The nanobody covered a patch of β-sheet on a bacterial ParE-like toxin domain-containing protein, together with neighboring loops and the end of the C-terminal helix. This surface mixed exposed hydrophobic side chains with polar and acidic ones.

Target sequence: MNSRTTIQFRKLFADLPEQVQEQTRSAYRQFTKDPTHPSLRFKKVHPDLPIYSARISKNYRAVGQLDGDTIIWFWVGSHAEYDKLLGQL

Starting nanobody: QLQLVESGGGLVQPGGSLRLSCEASGSFFGILFSAWYRQAPGKQRELVAWISDTGNTLYADSVKGRFTISRDNAKNTVYLQMNSLRPEDTAIYYCAALDLGDKPATLHWGKGTPVTVSS

This is the structural model for those sequences.
């Protein structure tokens, strides 16, 4: 499974606390090695749309769209903001 | 901000065809995907079809083989070709799209275009 980020993802990433940025880089490397690793909790999170999430840390999540064999990461943020995002999709 | 306007709905007999259009306009950064939803009276809104910015598609089981989603990037327009229409396809059809520039990310919706399939 290939992985890419959008410009919006990179802007959200830049606004994260430094520790969370490091955790995001670590999760991205783990995803590249093995997207099924349990720490990632990589799963489909929308009943119809091909929208997936991965765990960055206890309080942070990333969201992407599966497009063919590529995950397009378009969002990263706090778990509270993540719940709000999913409720809008 | 992104604005979506649907057109092409109407009254059609069972077995007939309609083509819906969804034109995107206004100020937006870039569309990650577009979709068609529908809502019949007294029912929940449901996904009909989805198209990514690279042209991959997904369809609800109830419309596979009858409906086709497509896109014309030059016109900023997404289409839904609906063939072999049935009375159960009667609904208000809504265009939706995700604009990458929103904070927080949010799905934009059109006003809807009604489709009635009846004798």
């Amino acid at each position: 499974m290939n992985s890419r980020t959008t410009i919006q993802f990179r802007k959200l990433f830049a606004d994260l606390p430094e520790q969370v940025q490091e955790q995001t880089r670590s999760a991205y490397r783990q995803f590249t090695k093995d997207p099924t690793h349990p720490s990632l909790r990589f799963k489909k999170v929308h009943p119809d749309l091909p929208i997936y999430s991965a765990r960055i840390s206890k309080n942070y999540r990333a969201v992407g769209q599966l497009d063919g064999d590529t995950i397009i990461w378009f969002w990263v943020g706090s778990h509270a903001e993540y719940d709000k995002l999913l409720g809008q999709l | 901000q992104l604005q979506l306007v649907e057109s092409g709905g109407g009254l059609v007999q069972p077995g007939g065809s309609l083509r819906l259009s969804c034109e995107a306009s206004g100020s937006f950064f870039g569309i990650l995907f577009s979709a068609w939803y529908r809502q019949a009276p007294g029912k929940q809104r449901e996904l009909v079809a989805w198209i990514s910015d690279t042209g991959n598609t997904l369809y609800a089981d109830s419309v596979k083989g009858r409906f086709t989603i497509s896109r014309d990037n030059a016109k900023n327009t997404v289409y839904l070709q609906m063939n072999s229409l049935r009375p159960e396809d009667t609904a208000i059809y809504y265009c939706a799209a995700l604009d990458l520039g929103d904070k927080p990310a949010t799905l934009h919706w059109g006003k809807g275009t009604p489709v009635t399939v009846s004798s």

All structures and shifts in binding described here came from computation, with nothing measured. Numbering runs sequentially along each chain and follows no antibody scheme. Each step modified the parent, meaning the best design up to that point.

For F29I+L32T+S52N, the model expected binding to fall. In CDR1, position 29 stayed peripheral, while T32 kept target F74 but lost target Q65. In CDR2, N52 hydrogen-bonded to target Q65, whereas serine had bonded to D67. Either loss could have mattered, but the changes were not separated. The starting design remained the parent.

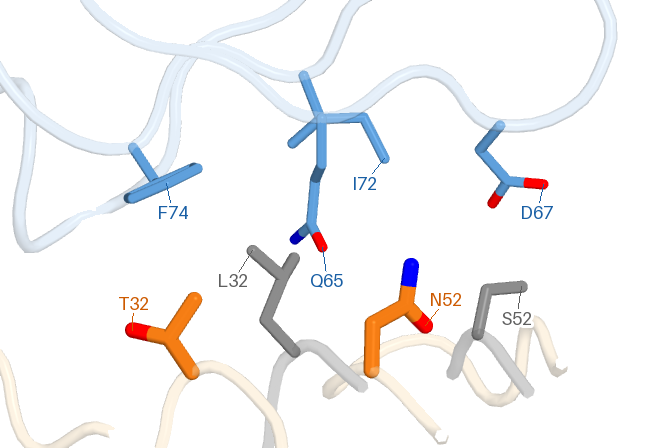
L32T and S52N near target Q65, D67 and F74, with old side chains gray, new ones orange and target residues blue. Dashes in these pictures mark polar contacts in a single prediction; a bond that most other predictions lack is treated as absent in the text.

After F33L+W50R+L98P, one change in each CDR, the predicted interface was far less stable. In the parent, F33 and W50 had covered target L49 and Q65, and L98 had rested on target F74. The variant could not be placed reliably, so its contacts were unknown. Adding a charge and a proline at hydrophobic contacts may have been too disruptive, and it was dropped.

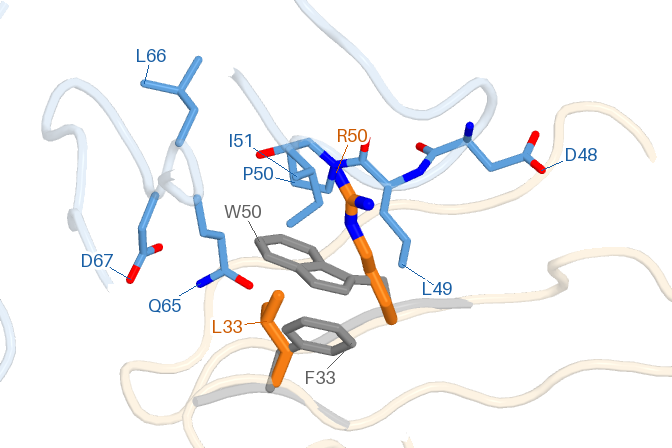
W50R and F33L laid onto the parent's pose, near target L49, P50 and Q65.

Against the parent, the S34N variant was predicted to be the stronger binder. Neither serine nor asparagine at this CDR1 position touched the target consistently, so the contacts did not explain the gain. S34N was carried forward.

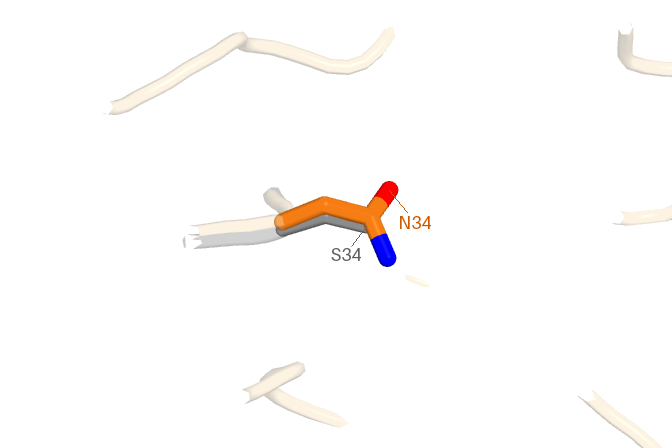
S34N, with no target residue close enough to be drawn.

The computed effect of L100Y in CDR3 was unfavorable for binding. Leucine had lain against both T6 and F74 of the target, whereas tyrosine kept only T6. The larger, flat ring probably fitted poorly beside F74, and leucine stayed.

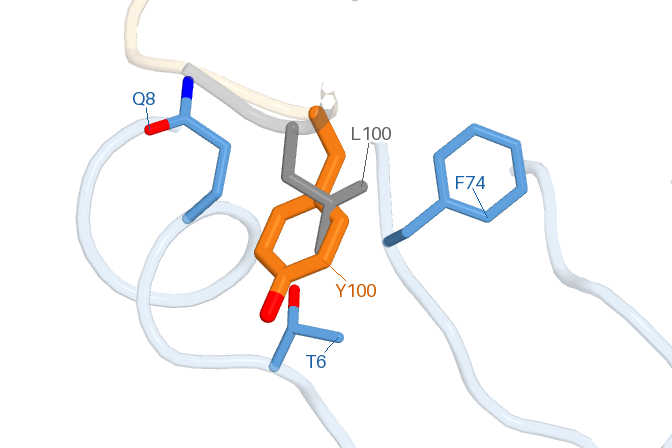
L100Y beside target T6, Q8 and F74.

With S52V+P104L, binding was expected to fall. Valine, lacking a hydroxyl, gave up the hydrogen bond to target D67 and met T6 and Q65 instead. In CDR3, L104 reached target E81 and K84, where proline had made no lasting contact. The nanobody shifted, and its F33 moved from target L49 and Q65 to F74. The new contacts apparently did not repay those lost, and the parent was kept.

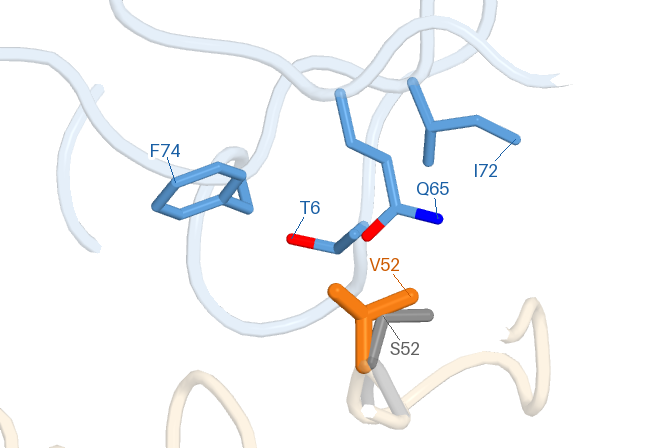
S52V near target T6, Q65, I72 and F74, with the parent laid onto the new pose.

L100K left the modelled interface less stable. Lysine only grazed target T6 and Q8 and lost leucine's contact with F74. A flexible, charged side chain seemed a poor cover for that aromatic ring, and the change was discarded.

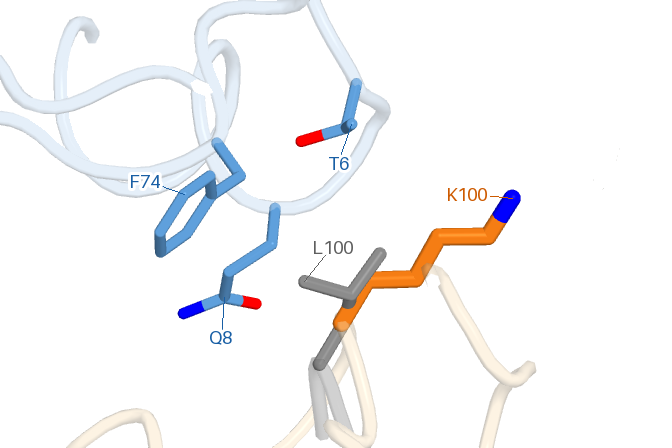
L100K beside target T6, Q8 and F74.

The F29S+G30S+L58I variant was predicted to bind more strongly than the parent. In CDR1, S29 lost phenylalanine's faint touch on target I7, and S30 just reached target Q8. In CDR2, I58 settled against target P50, where leucine had made no steady contact. This added nonpolar contact was a plausible source of the gain, though it was not tested alone. All three changes entered the parent.

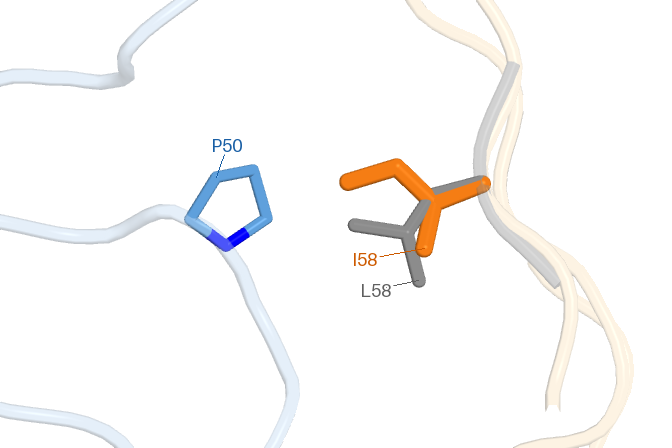
L58I beside target P50.

The predicted effect of F33N+P104T on binding was unfavorable. N33 hydrogen-bonded to target Q65 but gave up the phenyl ring's contact with target L49. T104, like proline, had no stable partner, although neighboring A105 now met target F74. Either the lost L49 contact or a looser CDR3 without its proline might have been responsible. Neither change was kept.

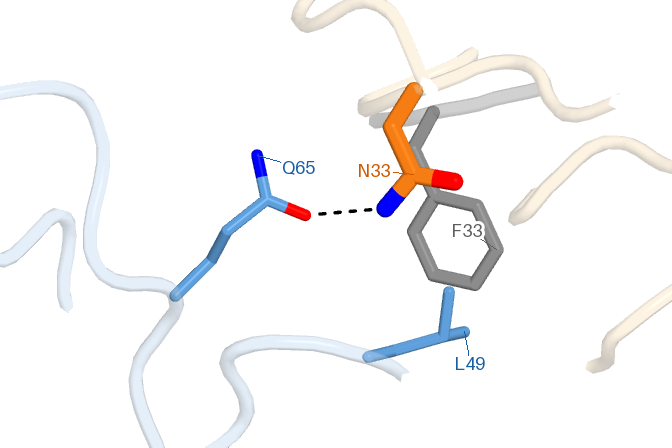
F33N beside target L49 and Q65.

For W50L+T54G in CDR2, the model expected binding to hold. L50 retained target P50 but lost tryptophan's reach to L49 and Q65, and G54 lost the hydrogen bond to target D67. Binder D53, however, no longer sat close to D67, and relief of that repulsion between acids may have offset the losses. The parent stayed as it was.

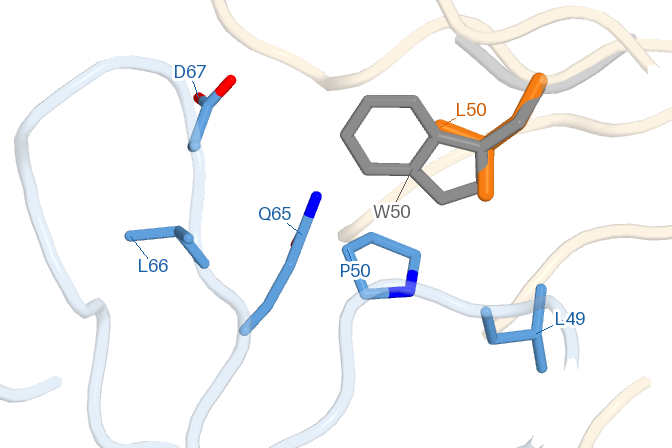
W50L near target L49, P50, Q65 and D67.

After L100V, the computed interface was less stable. Valine still touched target F74 but fell short of T6 and Q8, both of which leucine contacted in this parent. Hydrophobicity alone seemed insufficient without leucine's length, so L100 was retained.

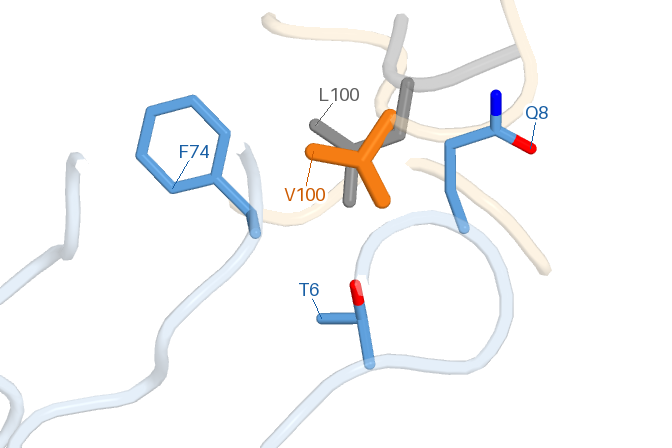
L100V beside target T6, Q8 and F74.

Compared with the parent, L32M+T106F was predicted to be a far weaker binder. M32 kept leucine's contacts with target Q65 and F74, and F106 in CDR3 leaned on Q88 of the target helix, which threonine had only brushed. Binder F33 lost target Q65, but the contacts did little to explain so large a drop. The pair was set aside.

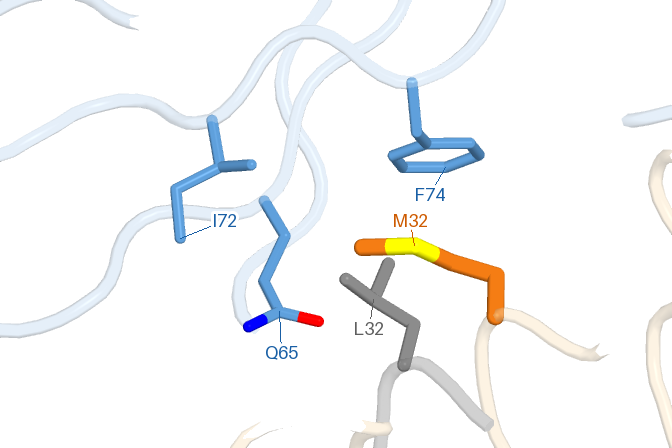
L32M beside target Q65, I72 and F74.

The modelled effect of S29T+F33S was favorable for binding. Position 29 remained without a steady partner. S33 replaced the ring's packing against target L49 and Q65 with a hydrogen bond to Q65, which also bonded to the backbone of binder L32. Framework Y37 gained packing and a hydrogen bond with target D48. The small serine may have let its neighbors approach the target, although its share was not isolated. Both changes were carried forward.

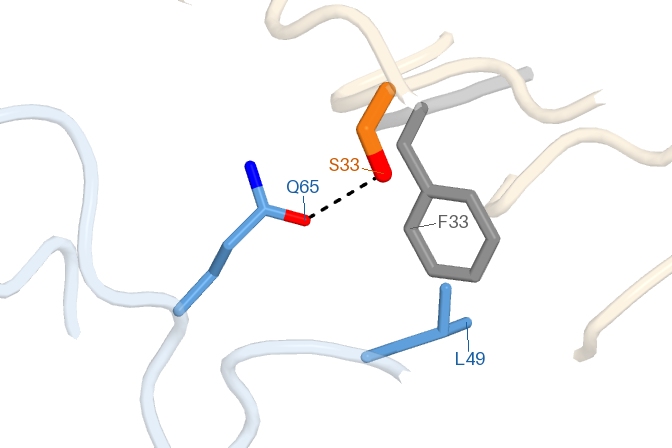
F33S beside target L49 and Q65.

With L107M in CDR3, binding was expected to stay about level. Methionine covered target L49 and L89 as leucine had, though binder Y37 lost contact with L49. This nonpolar patch appeared to accept either side chain, and the parent kept leucine.

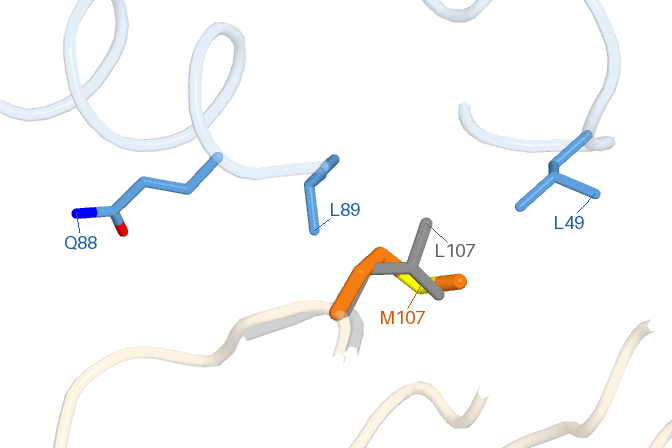
L107M beside target L49, Q88 and L89.

A105G+L107P made the predicted interface far less stable. Glycine removed the methyl group that had touched target F74, and P107 lay against target Q88 and L89, leaving L49. Binder Y37 also lost target L49 and its hydrogen bond to D48. Glycine and proline both alter backbone preferences, so CDR3 may have been distorted as well. Neither was adopted.

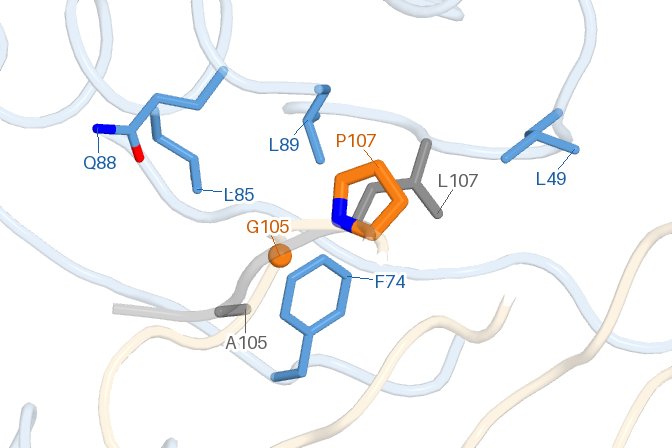
L107P and A105G near target L49, F74, Q88 and L89.

Relative to the parent, W50L+T54I was predicted to be the weaker binder. L50 again held only target P50, and I54 put a nonpolar group against target D67 in place of a hydrogen bond. The bonds from binder L32 to target Q65 and from binder Y37 to target D48 also disappeared. Unlike the step with T54G, this one did not relieve the repulsion at binder D53, which may explain the contrast, though the parents differed too. The variant was dropped.

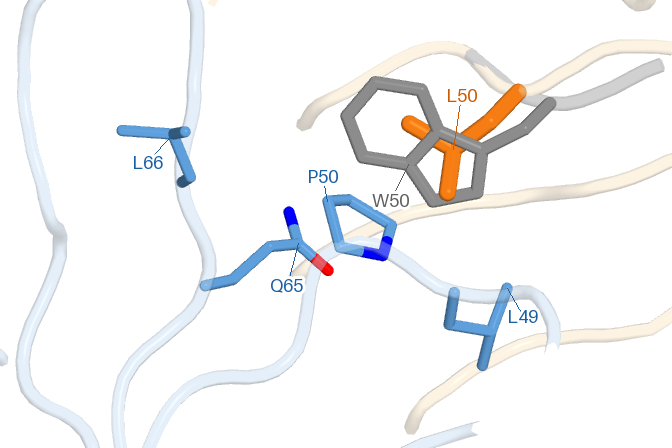
W50L near target L49, P50, Q65 and L66.

The computed effect of G101S was neutral for binding. Neither residue at this CDR3 position made lasting contact with the target, and glycine was kept.

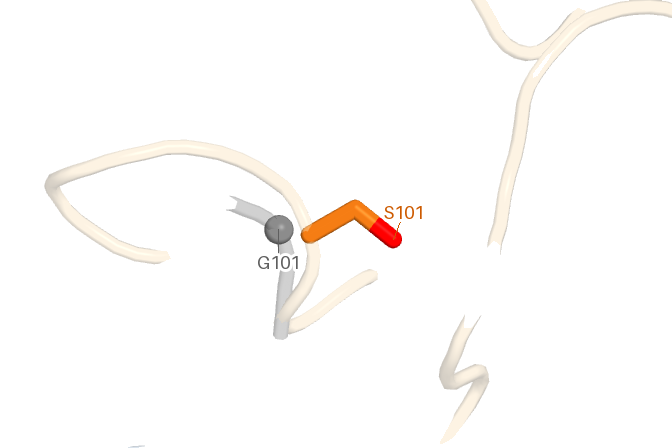
G101S, with no target residue near enough to be drawn.

The best design was the one reached with S29T+F33S. It differed from the start by F29T+G30S+F33S+S34N+L58I and was predicted to bind far better, with a confidently modelled interface.

Final nanobody: QLQLVESGGGLVQPGGSLRLSCEASGSFTSILSNAWYRQAPGKQRELVAWISDTGNTIYADSVKGRFTISRDNAKNTVYLQMNSLRPEDTAIYYCAALDLGDKPATLHWGKGTPVTVSS

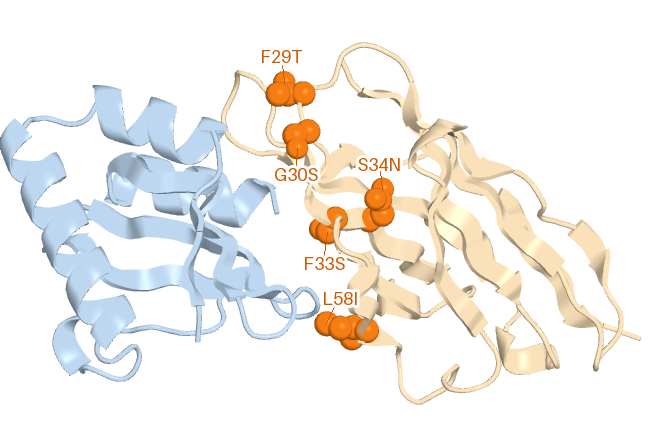
The whole final complex, with the target pale blue, the binder pale orange and side chains that differ from the start as orange spheres.

Overall, the predictions favored aliphatic cover for target F74, supplied by binder L32, L98, L100 and A105. The clearest case was L100, which also reached target T6 and Q8 and outperformed tyrosine, lysine and valine. Target L49, P50 and L89 formed another nonpolar patch, covered by binder L47, W50, I58 and L107, with methionine tolerated at 107.

The polar target residues were best served by hydrogen-bond partners: binder S33 and the L32 backbone for Q65, binder Y37 for D48, and binder S52, T54 and N56 for D67. Asparagine was preferred to serine at binder position 34 despite making no steady contact. The predictions argued against replacing L100 and, less certainly because the changes came in groups, against losing the hydroxyl at 52, placing a bulky hydrophobe against target D67, combining M32 with F106, or putting proline at the CDR3 contact positions 98 and 107.